# Side-chain swaps in an antibody against a fungal PH domain

The starting design is an antibody Fv modelled against the PH domain of sterol 3-beta-glucosyltransferase from Leptosphaeria maculans. None of these binders has been made or assayed; structures and outcomes alike are predictions.

Target: DVSKTGYLSKRGRSKHNRYWFILRGDVLAYYTNPAELYFPRNRINLQYAISAEVLEPKRKGDEETSFVVTTDERTYQFKADSVASAREWVKSIQKVIF

Starting design: VH: QVQLVQSGAEVKKPGASVKVSCKASGYTFEFHKTSWVRQAPGQGIEWMGWIFAFKNIINYAQKVQGRVTMTTDRSTSTAYMDLRSLRSDDTAVYYCARSPRDDVPVLNPAYATAVWGQGTTVTVSS VL: DVVMTQSPLSLPVTLGQPASISCRSSQSLVDGDDETNLNWFQQRPGQSPRRLIYKVSNRSSGVPDRFSGSGSGTDFTLKISRVEAEDVGFYYCMQKTHEPRTFGGGTKVEIK

HC and LC mark heavy- and light-chain residues; unmarked residues are the target's. Numbering is sequential along each chain.

HC Phe31, HC Trp50, HC Phe52 and HC Phe54 cover a hydrophobic patch formed by Tyr48, Ile50, Ile97 and Phe98. HC Lys33 and LC Arg101 meet the loop carrying Asp72 and Glu73, while LC Asp33 and LC Asp34 pair with Lys10 and Arg41. Each mutant is compared with the reference, the best design so far.

## 1. HC K33I and HC V104H

HC Lys33 rests on Tyr48 and forms salt bridges with Asp72 and Glu73; HC Val104 grazes Thr75. The modelled interface deteriorates sharply. Neither new residue can be placed reliably, but losing the lysine's charge is a plausible cause.

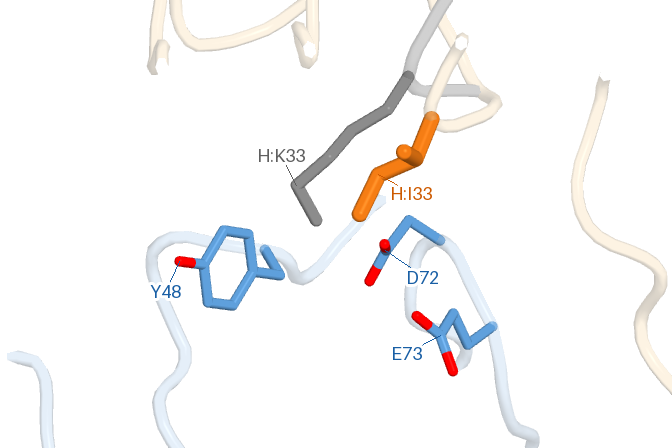
HC K33I with Tyr48, Asp72 and Glu73, showing the old side chain gray, the new orange and target residues blue. The close-ups each come from a single predicted structure, whose polar contacts are dashed; the text counts only contacts that most of the models share.

## 2. HC R101K and HC D102E

HC Arg101 lies against Thr70, Glu73 and Arg74 and hydrogen-bonds to the Thr71 and Asp72 backbones; HC Asp102 shares a backbone bond with Glu73. Here the modelled interface deteriorates. Those bonds survive and the glutamate adds one to Thr75, but lysine trades Thr70 and Arg74 for Asp72, perhaps a poorer fit.

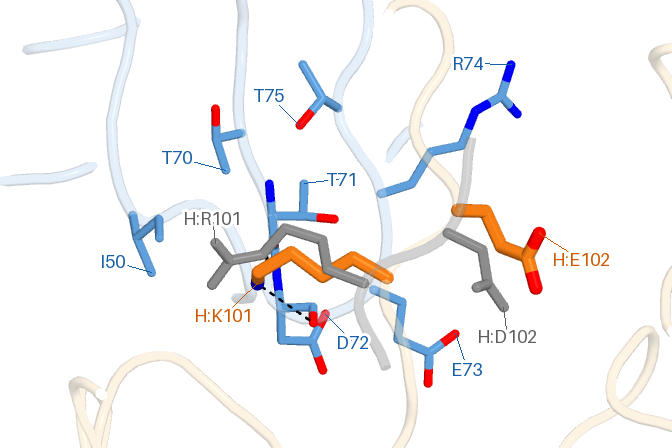
HC R101K and HC D102E with Ile50 and Thr70 through Thr75.

## 3. HC P100A and HC V104I

HC Pro100 and HC Val104 only brush Glu73 and Thr75, respectively. The modelled interface improves, and this mutant becomes the reference. Both replacements remain marginal contacts, but HC Ser99 now meets Glu73 and LC Lys96 forms a salt bridge with it. Removing proline may let the loop settle differently.

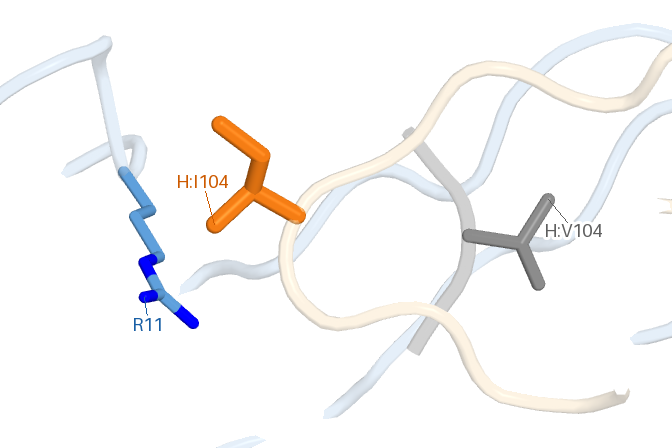
HC V104I near Arg11, with the old binder laid onto the new pose.

## 4. LC G32Y and LC R101T

The backbone of LC Gly32 bonds to Arg41, and LC Arg101 pairs with Glu73. With these swaps, the modelled interface deteriorates. Tyrosine adds packing against Arg41 and Asn42, but threonine finds no stable partner and LC Asp33 loses a bond to Asn42. The polar losses probably outweigh the gain.

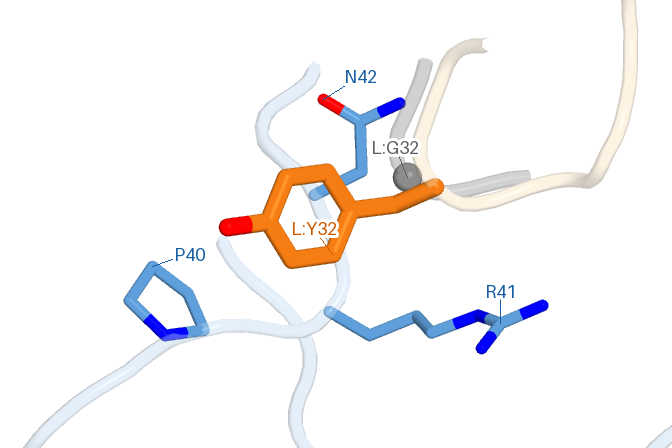
LC G32Y beside Pro40, Arg41 and Asn42.

## 5. LC G32R and LC D33R

LC Gly32 bonds to Arg41, while LC Asp33 pairs with Lys10 and Arg74 and bonds to Tyr30 and Asn42. The modelled interface deteriorates severely. The new arginines sit near Arg43 and Arg74, and neighbouring salt bridges rearrange, suggesting that this basic surface repels the added positive charge.

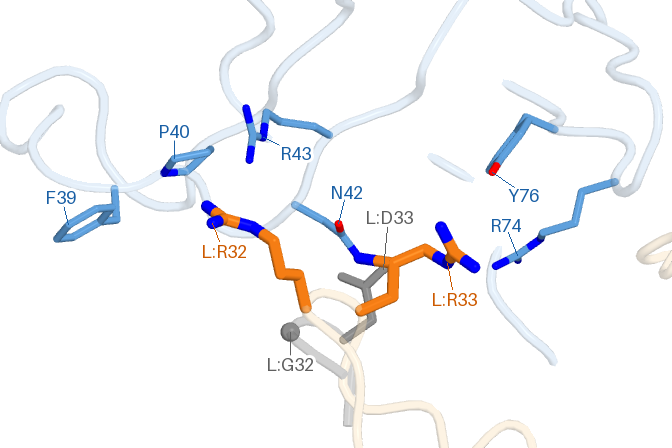
LC G32R and LC D33R near Asn42, Arg43 and Arg74, with the old binder overlaid on the new pose.

## 6. HC H32F and HC R101N

HC His32 scarcely reaches Asp72, and HC Arg101 spans Thr70 to Arg74. The modelled interface improves, so both swaps carry forward. Phenylalanine settles against Asp72; asparagine bonds to Thr75 and the Thr71 and Arg74 backbones. Either closer packing or the compact amide could explain the gain.

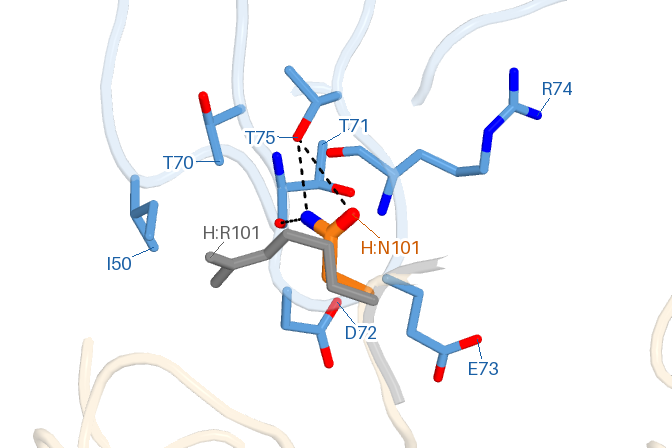
HC R101N with Ile50 and Thr70 through Thr75.

## 7. HC I104F and LC G32H

HC Ile104 skims Thr75, and LC Gly32 offers its backbone bond to Arg41. The modelled interface improves, making this the reference. Histidine keeps that bond and leans on Asn42, while phenylalanine stays peripheral. The benefit may be partly indirect: HC Pro105 reaches Leu55, and LC Asp33 exchanges its Tyr30 and Asn42 bonds for contacts with Gly12 and Arg13.

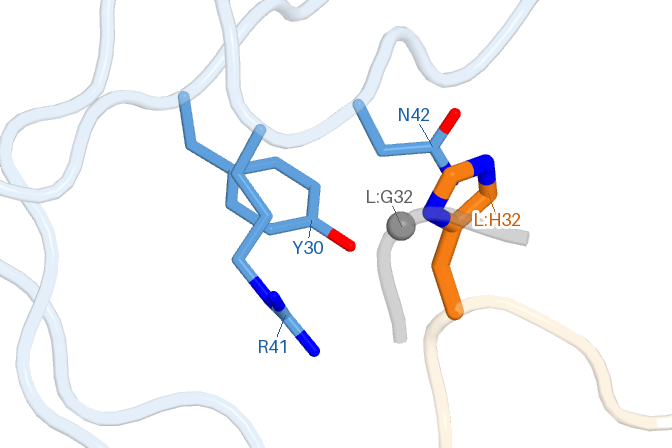
LC G32H among Tyr30, Arg41 and Asn42.

## 8. HC N101T and HC P105V

HC Asn101 bonds to Thr71, Arg74 and Thr75; HC Pro105 sits against Leu55 and Val68. A large deterioration of the modelled interface follows. Threonine bonds only to the Asp72 backbone, and valine gives up Leu55. New contacts, including a valine backbone bond to Thr75, apparently cannot compensate.

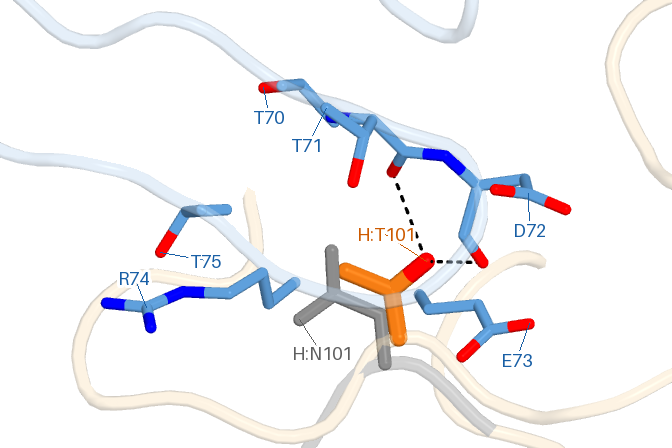
HC N101T alongside Thr70 through Thr75.

## 9. HC K55W and HC D103Q

HC Lys55 bonds to the Ile97 backbone; HC Asp103 pairs with Arg74 and bonds to the Thr75 backbone. The modelled interface deteriorates markedly. Tryptophan makes broad contact around Leu46 to Ala49, but glutamine loses both polar links. That loss, or strain from the bulky ring, may be responsible.

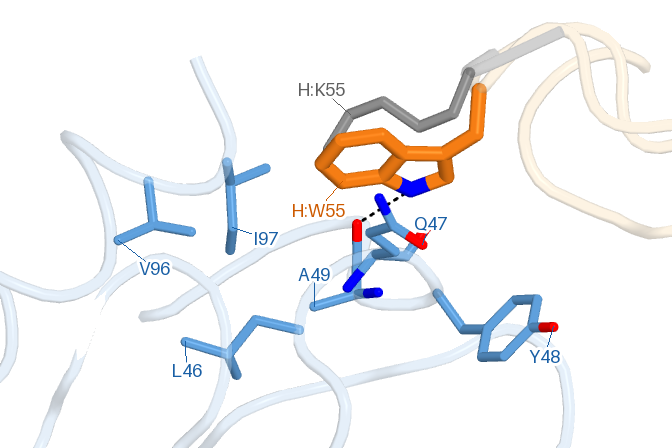
HC K55W with Leu46, Gln47, Tyr48 and Ile97.

## 10. HC P105V and LC K96A

HC Pro105 covers Leu55 and Val68, and LC Lys96 pairs with Glu73. In this mutant the modelled interface deteriorates greatly. Neither replacement holds a consistent contact, so lost packing and lost charge pairing could both contribute.

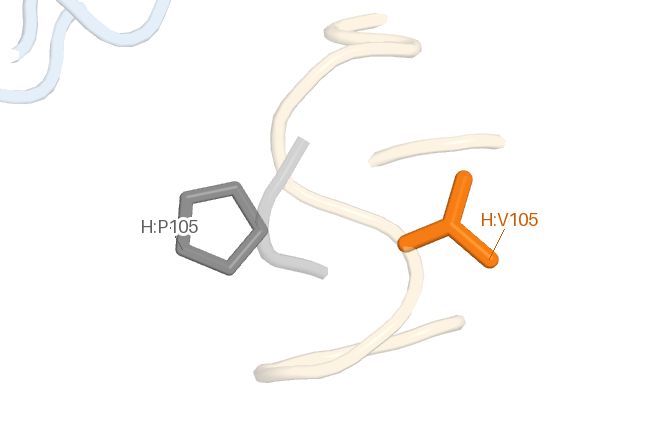
HC P105V, with the old binder overlaid on the new pose and no target residue close enough to draw.

## 11. HC K33F and HC F52N

HC Lys33 bridges Asp72 and Glu73; HC Phe52 lies on Tyr48 and Ile50. The modelled interface deteriorates steeply. The new phenylalanine keeps the lysine's Tyr48 contact but cannot form salt bridges, asparagine disengages, and LC Lys96 loses Glu73. Both the acidic and hydrophobic sites seem to suffer.

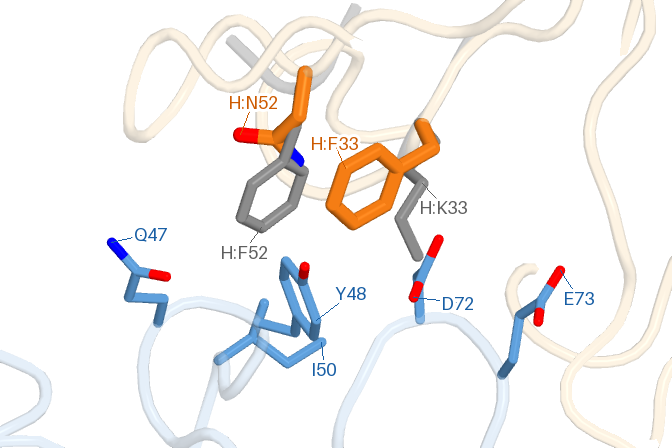
HC K33F and HC F52N with Tyr48, Ile50, Asp72 and Glu73.

## 12. HC N101R and LC R101Y

HC Asn101 bonds to Thr71, Arg74 and Thr75, while LC Arg101 pairs with Glu73. The modelled interface deteriorates substantially. The restored arginine resumes its earlier contacts, tyrosine offers Glu73 only a hydrogen bond, and HC Lys33 loses its bridge there. Glu73 is probably left short of countercharge.

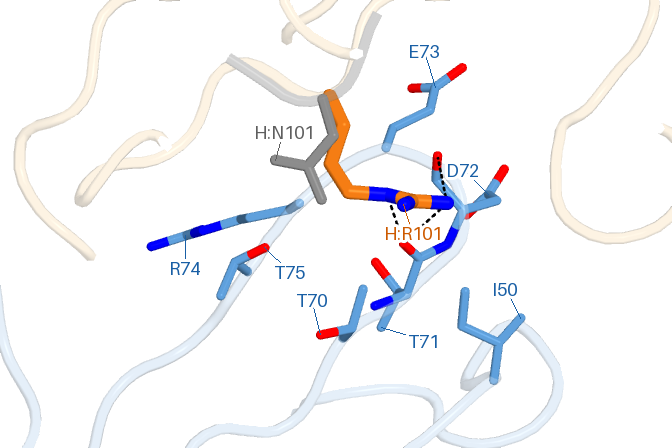
HC N101R with Ile50 and Thr70 through Thr75.

## 13. HC F32Y and HC A100P

HC Phe32 rests on Asp72; HC Ala100 grazes Asp72 and Glu73. The result is a sharp deterioration of the modelled interface. Local contacts are unchanged and do not explain it. Elsewhere, HC Lys33 loses Glu73 and HC Pro105 loses Leu55, possibly because the restored proline constrains the loop.

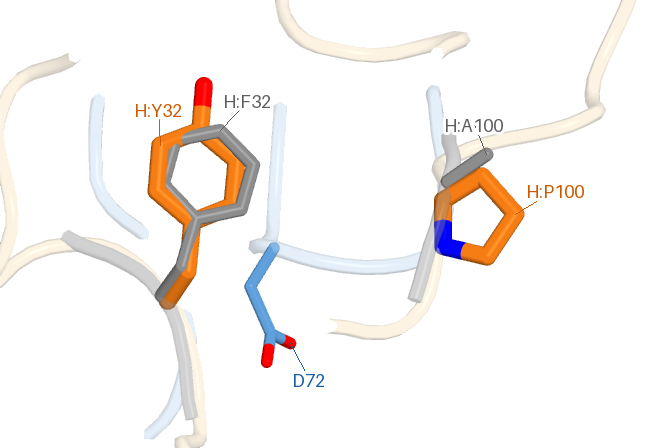
HC F32Y and HC A100P near Asp72.

## 14. HC S99A and HC D103V

HC Ser99 touches Glu73, and HC Asp103 engages Arg74 and Thr75. The modelled interface deteriorates heavily. Alanine keeps the Glu73 contact, whereas valine retains Thr75 but loses Arg74. As in mutant 9, the missing salt bridge is a suspect, though neither mutant isolates it.

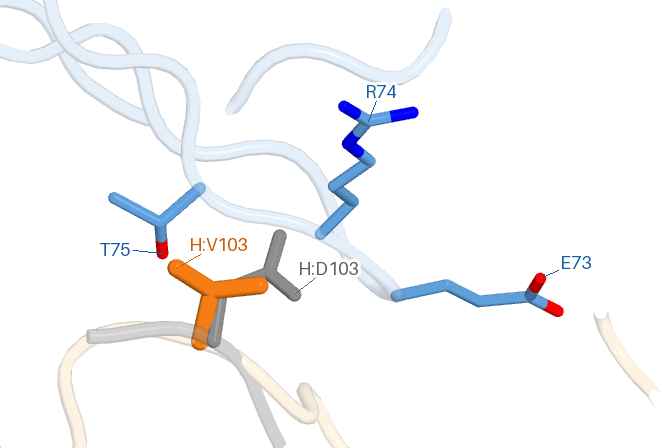
HC D103V beside Glu73, Arg74 and Thr75.

## 15. HC F54V and HC D102Y

HC Phe54 nestles among Ile50, Ile97 and Phe98; HC Asp102 brushes Glu73. With this pair, the modelled interface deteriorates greatly. Neither replacement stays in contact, and HC Lys55 moves its bond from Ile97 to Gln47. Valine is probably too short to cover the patch.

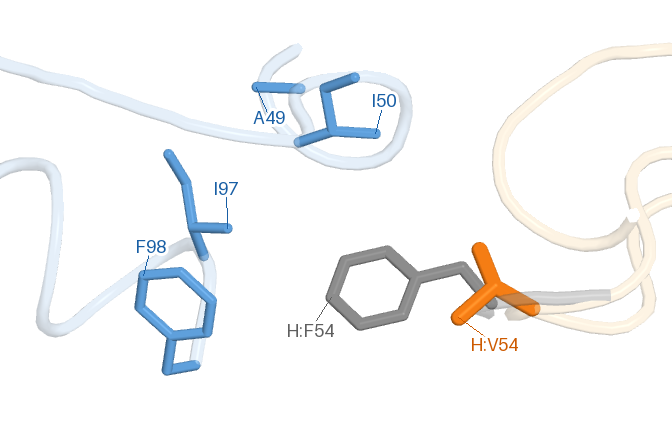
HC F54V with Ile50, Ile97 and Phe98.

## What this target wants from a binder

The best design is mutant 7, whose confidently modelled interface is far better than the starting one. Relative to the start, it carries HC H32F, HC P100A, HC R101N, HC V104F and LC G32H.

Final design: VH: QVQLVQSGAEVKKPGASVKVSCKASGYTFEFFKTSWVRQAPGQGIEWMGWIFAFKNIINYAQKVQGRVTMTTDRSTSTAYMDLRSLRSDDTAVYYCARSANDDFPVLNPAYATAVWGQGTTVTVSS VL: DVVMTQSPLSLPVTLGQPASISCRSSQSLVDHDDETNLNWFQQRPGQSPRRLIYKVSNRSSGVPDRFSGSGSGTDFTLKISRVEAEDVGFYYCMQKTHEPRTFGGGTKVEIK

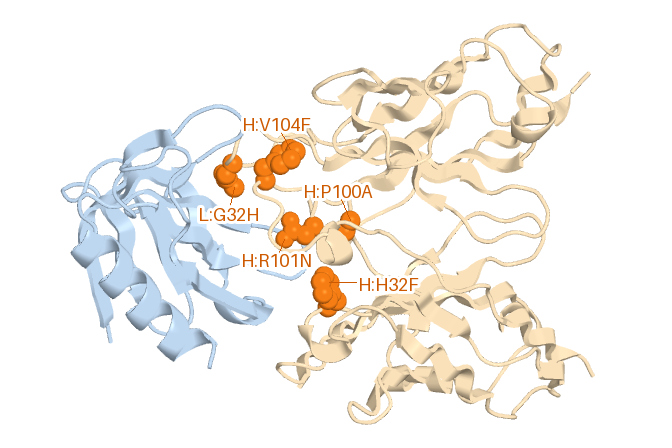
The final complex, with the target pale blue, the binder pale orange and side chains that differ from the start as orange spheres.

Because the swaps come in pairs, individual preferences are inferences. The predictions favor positive side chains around Asp72 and Glu73, supplied by HC Lys33, LC Lys96 and LC Arg101. They favor acids facing Lys10, Arg13 and Arg74, supplied by LC Asp33, LC Asp34 and HC Asp103.

They also favor aromatic cover of the hydrophobic patch, notably HC Phe52 and HC Phe54, with HC Pro105 against Leu55 and Val68. The target loop from Thr71 to Thr75 appears to suit the ring of HC Phe32, the amide of HC Asn101 and the small HC Ala100, while LC His32 fits beside Asn42.

The changes they disfavor are neutralizing the salt bridges, putting arginines at LC positions 32 and 33, shrinking the aromatics and returning proline to HC position 100.